The target is a plasmid stabilization protein from the Microgenomates group.

Target sequence: MAYKIAYHRRVDKFFAHATQKERERIIKHIETIAQNPFTSYTNLSVLTGTLNGFRLRVGNIRVVYELDTKNQIIYVAKINHRGSIYTR

Starting antibody Fv, numbered sequentially along each chain: VH: EVQLVESGGGLVQPGGSLRLSCAASGFTISDYYMHWVRQAPGKGLEWVASIDTTPVDTYYADSVKGRFTISADTSKNTAYLQMNSLRAEDTAVYYCAREGEDDDDSDYDALAYWGQGTLVTVSS VL: DIQMTQSPSSLSASVGDRVTITCRASQSIYKWLAWYQQKPGKAPKLLIYSASTLQSGVPSRFSGSRSGTDFTLTISSLQPEDFATYYCQQFLTNPSTFGQGTKVEIK

Folding the sequences together gives this model.
């Protein structure tokens, strides 16, 4: 069952400044998860202290998203480079 | 202490221009999204524009696109709203506002700090 | 663009009443919603962010909740200083739209 994907405006900002190759790579991973959101993926971990929060690693990029299982939506909340100072 | 002080409001004729300033203190303007929000007399709040400077992105309400320009001067720690081709419906108190801080573990999406506003009156 | 529809547009209440105000988003915005209080002649004041998180310094009689696209601000026991206009604002997409406001008046 495919989940719908909603991108937070800060994620849209990240995509606007990313290369096309980087953007497409990240979107492909998110779309793969949306097709099977409960499948185990090696580059995916659960966010500590959340029921439906996850961290996805795509190279040096970290993607934070949350599942809304009731409405079958993935909310992509944040994207940062690993060790980015902009998260503080 | 975080402070935002708006200035530059006044009376202007339709078709005229004004530049609003938002002088910031207690924080570095380049670290945060800055917003302009307006309120026509007796009406609700309307989001107008926002800017982030790292990297520079600007966003506008459809009602002001092509007429208003948001900018920032990081050396003066000041945001600006250049308003051109003003119309009667642009009459409002204009507020400057700053978003709250975010980190990896929290979403602080809100306008946490507000100035006291500056009145723009567009009238013949 | 995402529309935020507040209801009611106004209400009258007495000190001590439980007051509820709702915002409905025209599409899913997850928890990315803030509530503000505004008194006449003053700038808005942030009350709640992320749908339910109370801003520092805001009295605990204020609370927020989310059910799907419906968001509720509750004042558990209305105080004289709570007579004001309340606004919601969504933060999922630009433009970051406000609701139309709800005026809470003394009965």
């Amino acid at each position: 069952m495919a989940y719908k994907i909603a991108y937070h405006r800060r994620v849209d900002k990240f995509f606007a400044h990313a290369t096309q190759k980087e953007r497409e790579r990240i979107i492909k991973h998110i779309e793969t998860i949306a097709q099977n959101p409960f499948t185990s993926y090696t580059n995916l971990s659960v966010l500590t202290g959340t029921l439906n929060g996850f961290r996805l690693r795509v190279g040096n990029i970290r993607v934070v998203y949350e599942l809304d299982t009731k409405n079958q939506i993935i909310y992509v909340a944040k994207i940062n480079h690993r060790g980015s100072i902009y998260t503080r | 202490e975080v402070q935002l002080v708006e200035s530059g409001g006044g009376l202007v004729q339709p078709g005229g221009s004004l530049r609003l300033s938002c002088a910031a203190s207690g924080f570095t303007i380049s670290d945060y999204y800055m917003h302009w929000v307006r309120q026509a007399p007796g009406k609700g709040l309307e989001w107008v524009a926002s800017i982030d400077t790292t990297p520079v992105d600007t966003y506008y309400a459809d009602s002001v696109k092509g007429r208003f320009t948001i900018s920032a001067d990081t050396s003066k720690n000041t945001a600006y709203l250049q308003m051109n081709s003003l119309r009667a419906e642009d009459t409002a108190v204009y507020y400057c506002a700053r978003e709250g801080e975010d980190d990896d573990d929290s979403d602080y999406d809100a306008l946490a700090y507000w100035g006291q506003g500056t009145l723009v009156t567009v009238s013949s | 663009d995402i529309q935020m529809t507040q209801s009611p547009s106004s209400l009258s209440a007495s000190v001590g009443d439980r007051v509820t105000i709702t915002c409905r988003a025209s599409q899913s915005i997850y928890k990315w919603l803030a509530w503000y209080q505004q008194k006449p002649g003053k700038a808005p004041k942030l009350l709640i962010y992320s749908a339910s998180t109370l801003q520092s310094g805001v009295p605990s009689r204020f609370s927020g909740s989310r059910s799907g696209t419906d968001f509720t601000l509750t004042i558990s026991s209305l105080q004289p200083e709570d007579f004001a206009t309340y606004y919601c604002q969504q933060f999922l997409t630009n433009p970051s739209t406000f609701g139309q406001g709800t005026k809470v008046e003394i009965k």

Every structure and effect described here comes from computational prediction rather than measurement.

## Variant 1

Problem: Does heavy D104E/D107P with light L92F compromise predicted binding relative to the starting design?

Solution: No, it improves it, and this becomes the running best. The longer heavy E104 reaches a salt bridge with target R62. Heavy P107 gives up salt bridges to target R10 and K78, but rests against target H8 and A77 and removes a negative charge near target E66. Light F92 keeps the backbone hydrogen bond to target R9 and adds packing against target A6, Y7, H8 and Y75. Any of these mutations may contribute.

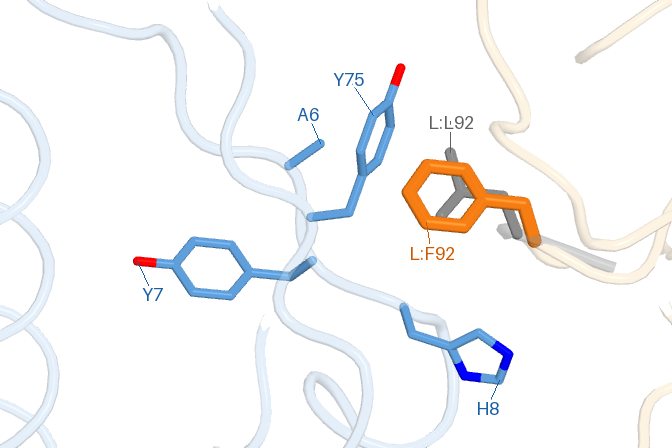
Light L92F, with the old side chain gray, the new one orange, and target A6, Y7, H8 and Y75 blue. Each close-up shows one of several predicted models, with close polar atoms joined by dashes; the text counts only contacts that most of the models share.

## Variant 2

Problem: Does heavy P107G with light Y30R strengthen or weaken the modelled complex?

Solution: It weakens it greatly, leaving no reliable predicted pose. In the running best, heavy P107 lies against target H8 and A77, while light Y30 hydrogen-bonds to target E66 and contacts target Y75. Glycine may loosen the loop, and arginine may replace the ring poorly.

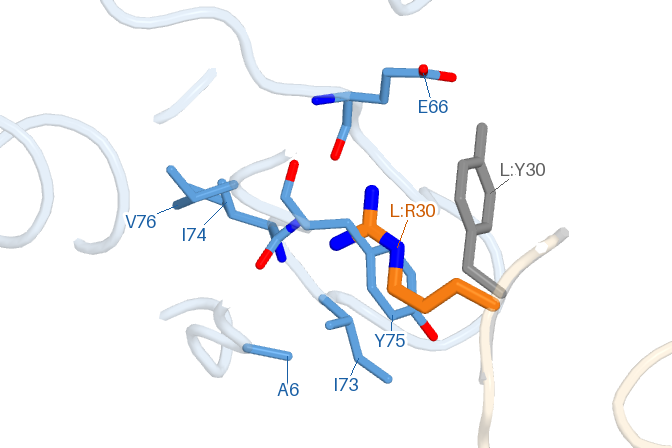
Light Y30R, overlaid on the earlier pose, near target A6, E66 and Y75.

## Variant 3

Problem: What's the predicted binding outcome of heavy Y32E with light S28F/F91Y?

Solution: A large reduction, and the antibody cannot be placed with confidence. Heavy Y32 only grazes target R88 beforehand. Light S28 hydrogen-bonds to target Y75, and light F91 bonds through its backbone to target R9. Larger side chains at these light positions might crowd the interface.

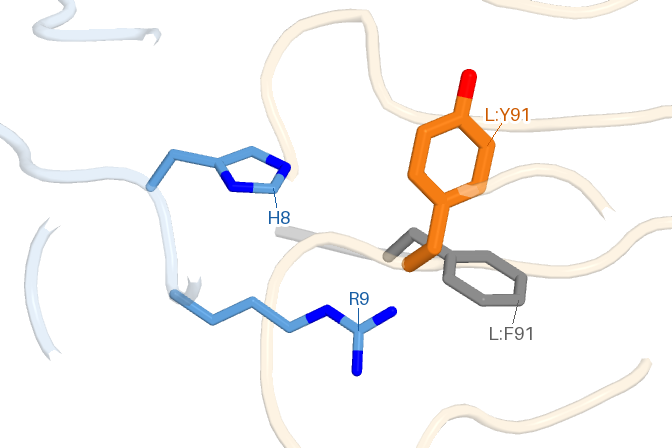
Light F91Y beside target H8 and R9.

## Variant 4

Problem: Does heavy D102L/D103E/Y108L compromise predicted binding relative to the running best?

Solution: Yes, severely, and no dependable pose emerges. Leucine cannot keep the salt bridge from heavy D102 to target R10, a plausible cost. Heavy D103 bonds to target K78 through its backbone and heavy Y108 hardly meets the target, so their replacements might act through loop shape.

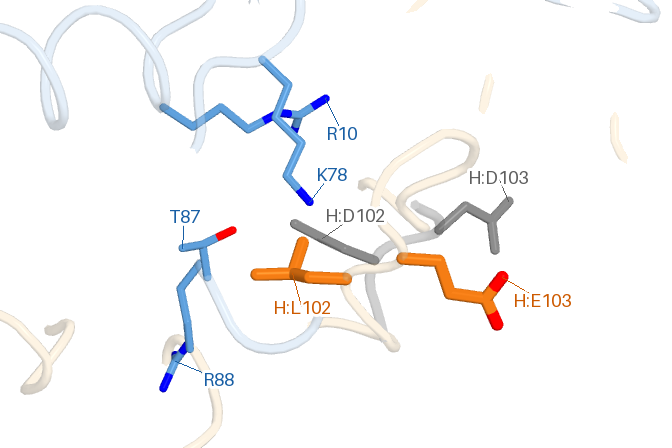
Heavy D102L/D103E with target R10, K78, T87 and R88.

## Variant 5

Problem: Does heavy P55Y/E99D with light F92W strengthen or weaken the predicted complex?

Solution: It does neither, and the running best stands. Light W92 reproduces the phenylalanine's contacts, suggesting room for a larger ring. Heavy Y55 still lies against target K13 and H17 but loses a backbone hydrogen bond. The shorter heavy D99 trades salt bridges with target R9 and R10 for one with target R88.

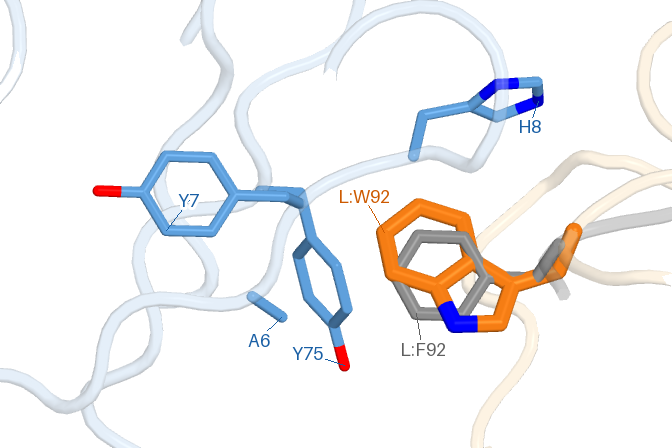
Light F92W against target A6, Y7, H8 and Y75.

## Variant 6

Problem: What's the expected effect of heavy E104K/D105P/P107T on binding?

Solution: A steep reduction, with no trustworthy pose. Heavy E104 and D105 both form salt bridges with target R62 in the running best. Removing both acids and adding a lysine probably turns attraction into repulsion, though losing the fit of heavy P107 against target H8 and A77 may also matter.

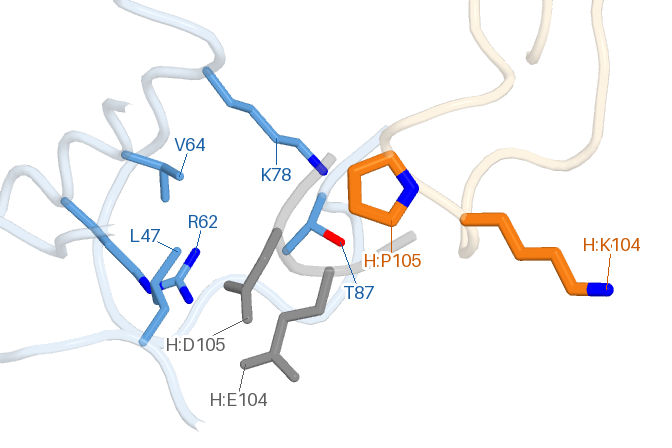
Heavy E104K/D105P, overlaid on the earlier pose, near target L47, R62 and K78.

## Variant 7

Problem: Is heavy Y32F with light F92Y predicted to compromise binding?

Solution: Yes, it compromises it. Heavy position 32 only brushes target R88 with either ring. Light Y92 keeps the backbone bond to target R9 and contact with target Y7 and H8, but loses target A6 and Y75. The added hydroxyl may suit this patch poorly, although its effect is not isolated.

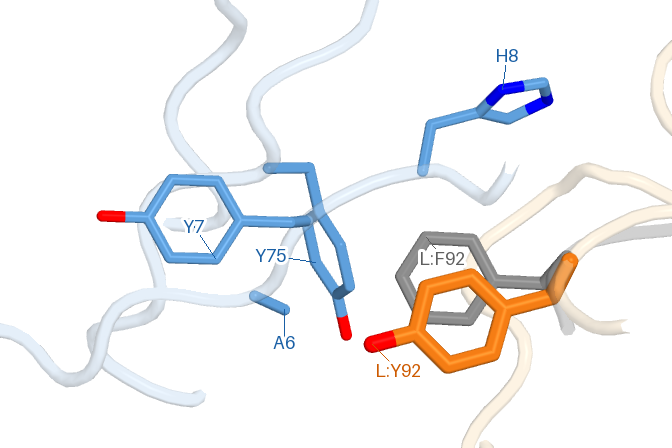
Light F92Y with target A6, Y7, H8 and Y75.

## Variant 8

Problem: Does heavy D52R with light F92H strengthen or weaken the computed complex?

Solution: It weakens it sharply, and the placement becomes uncertain. Heavy D52 pairs with target K13 and R88 in the running best, so arginine would face like charges. At light 92, the smaller, more polar histidine may also cover the patch around target A6 and Y75 less well.

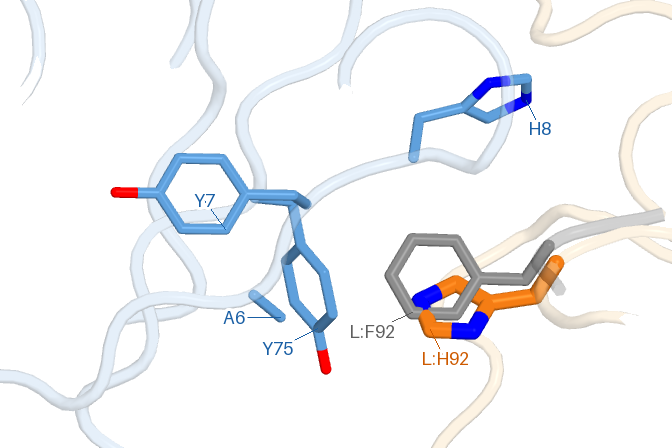
Light F92H, overlaid on the earlier pose, with target A6, Y7, H8 and Y75.

## Variant 9

Problem: What's the predicted binding outcome of heavy D102W/E104R?

Solution: A large reduction, without a credible pose. The mutations remove the acids at heavy 102 and 104 that pair with target R10 and R62, respectively. As in variant 6, a positive side chain at heavy 104 probably repels target R62, and the bulky tryptophan may add strain.

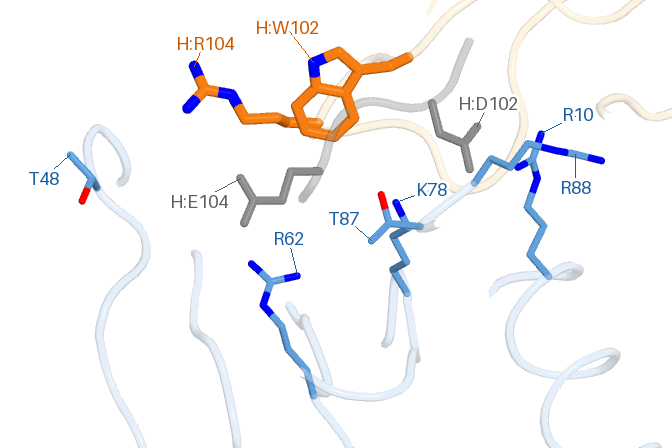
Heavy D102W/E104R, overlaid on the earlier pose, near target R10, R62, K78 and R88.

## Variant 10

Problem: Does heavy V56A/P107N compromise predicted binding relative to the running best?

Solution: No, it's an improvement, and both mutations carry forward. Heavy N107 exchanges proline's nonpolar contacts for hydrogen bonds to target K78 and the backbone of target A77, and it leans on target R10. A neutral amide may suit this spot because it can hydrogen-bond without repelling target E66. Heavy 56 stays at the fringe near target H17, and its share of the gain is unknown.

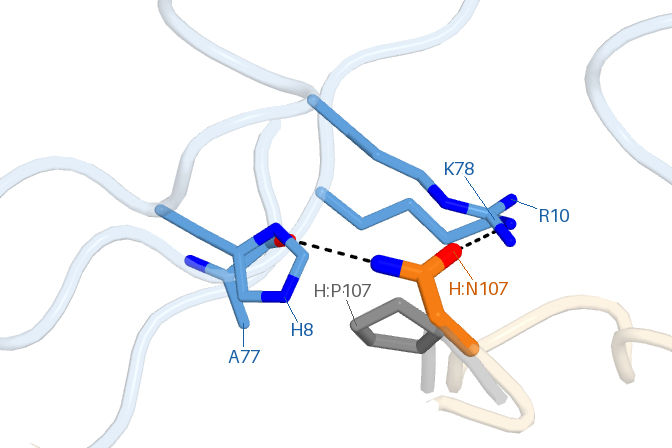
Heavy P107N among target H8, R10, A77 and K78.

## Variant 11

Problem: Does heavy A56E with light Y30E/K31T strengthen or weaken the modelled complex?

Solution: It weakens it badly, leaving the pose unresolved. In the running best, target E66 takes a hydrogen bond from light Y30 and a salt bridge from light K31. The variant replaces both partners and brings in an acid, which likely repels it. Heavy A56 has little contact to lose.

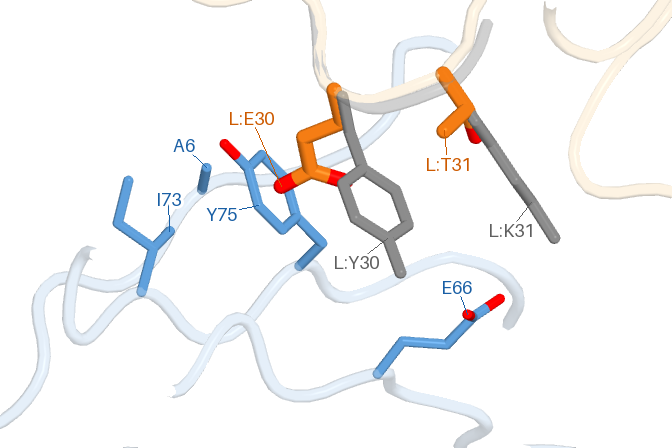
Light Y30E/K31T, overlaid on the earlier pose, near target E66 and Y75.

## Variant 12

Problem: What's the computed binding outcome of heavy D52E/Y59I/D109N?

Solution: A large reduction. Heavy E52 retains the salt bridge to target K13, and heavy I59 loses only a marginal contact. Heavy N109 hydrogen-bonds to target H8 and R9 but lacks the salt bridge to the latter. The pose shifts, breaking bonds from heavy P55 and D57 to the target's K13/H17 patch, so the damage may be spread across the interface.

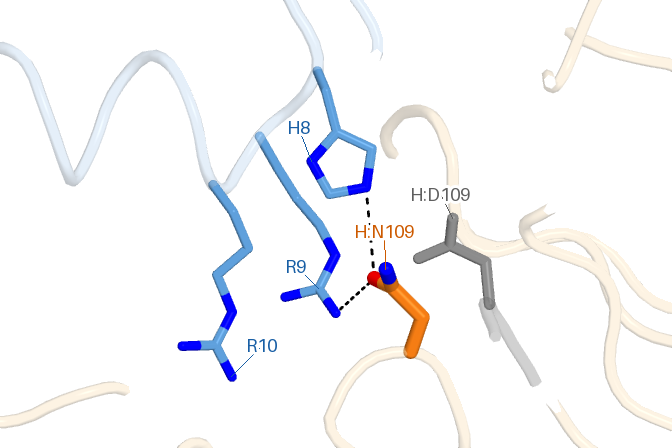
Heavy D109N beside target H8, R9 and R10.

## Variant 13

Problem: Is heavy E104D/N107D expected to compromise binding?

Solution: Yes, restoring these starting residues compromises it. Heavy D104 no longer reaches target R62, suggesting that length matters as well as charge. Heavy D107 gains a salt bridge to target R10 but drops the hydrogen bonds to target A77 and K78. Target R10 also gains heavy D109 as a partner while losing heavy Y33, E99 and D102.

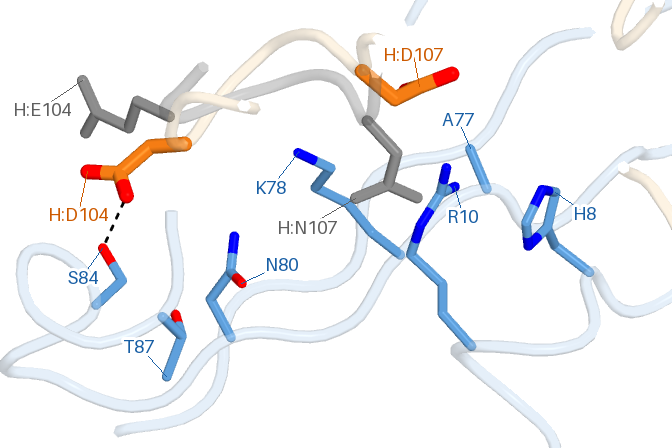
Heavy E104D/N107D with target R10, A77, K78 and S84.

## Variant 14

Problem: Does heavy Y32R with light S96T strengthen or weaken the predicted complex?

Solution: It strengthens it, and this becomes the running best. Where heavy Y32 has no stable contact, arginine lies along target R88 and hydrogen-bonds to its backbone, apparently outweighing the nearby like charge. Heavy D109 also gains a salt bridge to target R10. Light 96 only skims target R9 before and after, though an indirect contribution is possible.

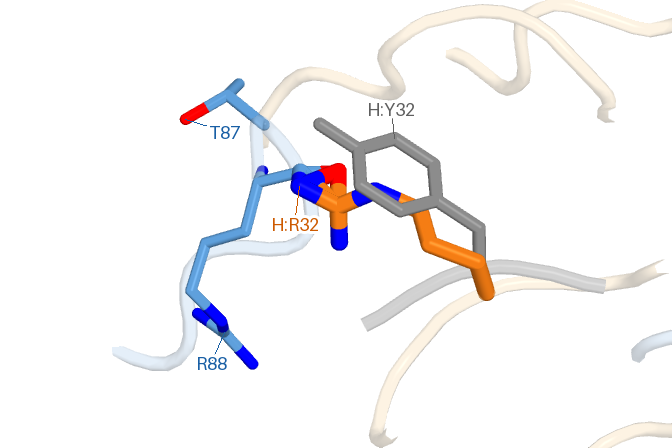
Heavy Y32R beside target T87 and R88.

## Variant 15

Problem: What's the predicted binding outcome of heavy P55V/D57N/D109I?

Solution: No meaningful shift, so the mutations are not kept. Heavy 55 and 57 release target K13 and H17, and heavy I109 replaces polar bonds to target H8, R9 and R10 with packing against the last of these. The antibody repositions and heavy D31 picks up target K13 and H17, which may offset the losses.

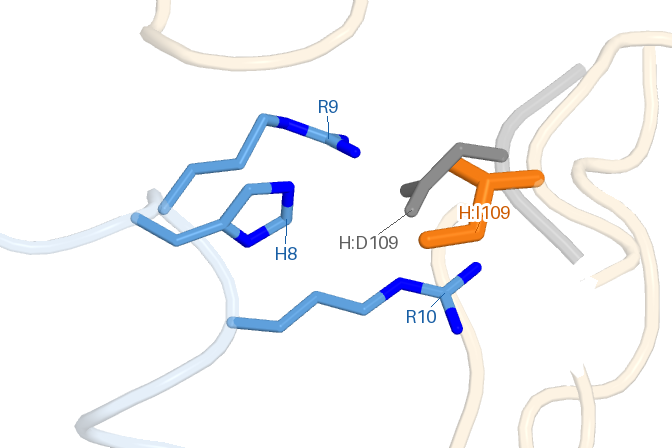
Heavy D109I, with the old binder overlaid on the new pose, near target H8, R9 and R10.

## Variant 16

Problem: Does heavy R32A/Y59N with light F91Y compromise predicted binding?

Solution: Yes, heavily, and no convincing pose remains. Alanine lacks the reach of heavy R32 toward target R88, while heavy Y59 has only a faint contact to lose. Light F91 bonds through its backbone to target H8 and R9. Light F91Y also appears in variant 3, making it suspect, but it is never tested alone.

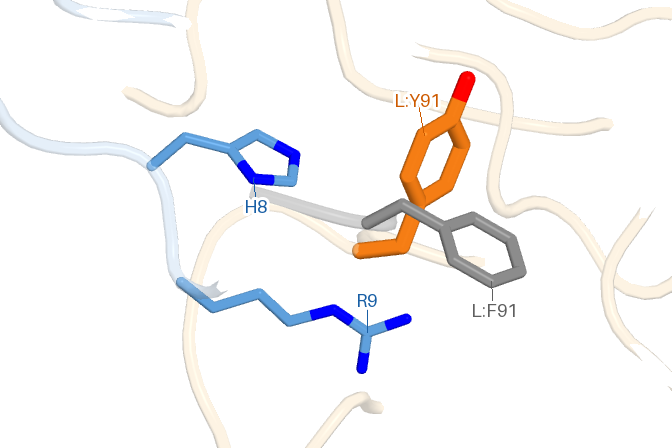
Light F91Y near target H8 and R9.

## Variant 17

Problem: Does heavy T54I with light Y30M strengthen or weaken the modelled complex?

Solution: It weakens it greatly. Light M30 still contacts target E66 and Y75 but loses tyrosine's hydrogen bond to the acid, and heavy I54 loses a glancing contact with target K13. Elsewhere, light W32 slips off target Y75, heavy R32 stops lying along target R88, and heavy N107 loses a hydrogen bond to target R10. These losses may add up.

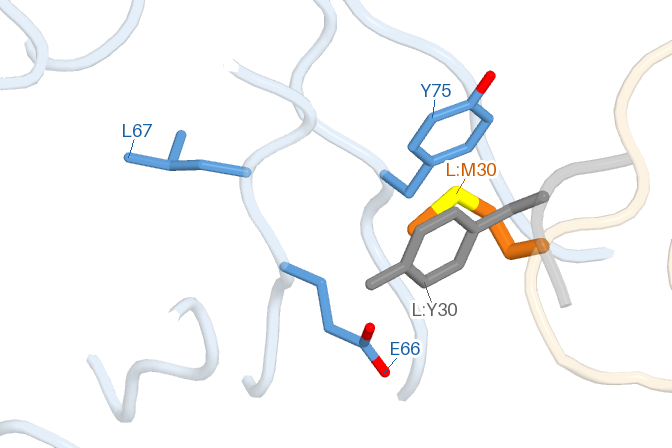
Light Y30M with target E66, L67 and Y75.

## What the predictions favor

The best design is variant 14, predicted to bind far better than the start. It carries heavy Y32R/V56A/D104E/D107N and light L92F/S96T.

Final sequence: VH: EVQLVESGGGLVQPGGSLRLSCAASGFTISDRYMHWVRQAPGKGLEWVASIDTTPADTYYADSVKGRFTISADTSKNTAYLQMNSLRAEDTAVYYCAREGEDDEDSNYDALAYWGQGTLVTVSS VL: DIQMTQSPSSLSASVGDRVTITCRASQSIYKWLAWYQQKPGKAPKLLIYSASTLQSGVPSRFSGSRSGTDFTLTISSLQPEDFATYYCQQFFTNPTTFGQGTKVEIK

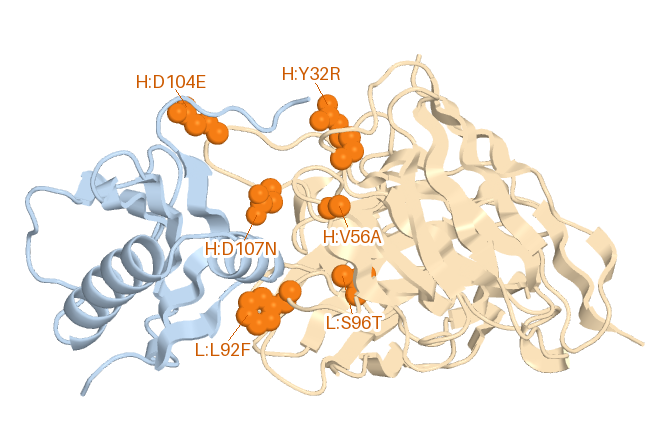
The final complex, with the target pale blue, the binder pale orange and side chains that differ from the start as orange spheres.

Because every variant combines mutations, preferences at single positions are inferences. Against this largely basic surface, the predictions favor an acidic heavy CDR3: heavy E99, D102 and D109 around target R9, R10 and K78, and heavy E104 and D105 at target R62. They prefer the longer acid at heavy 104 and a neutral, hydrogen-bonding asparagine at heavy 107. Heavy D52, P55 and D57 hold the target helix at K13 and H17, although heavy 55, 57 and 109 can change together when the pose adjusts. Heavy 32 suits an arginine that reaches the backbone of target R88.

On the light chain, the predictions favor aromatic rings around target H8 and Y75: tyrosine at light 30, tryptophan at light 32, and phenylalanine or tryptophan at light 92. Light F91 and F92 supply backbone bonds to target R9, and the positive light K31 and R66 match target E66 and D68.

The predictions argue against positive residues at heavy 52 or 104, hydrophobic replacements for heavy D102, replacing light Y30, tyrosine at light 91, and tyrosine or histidine at light 92.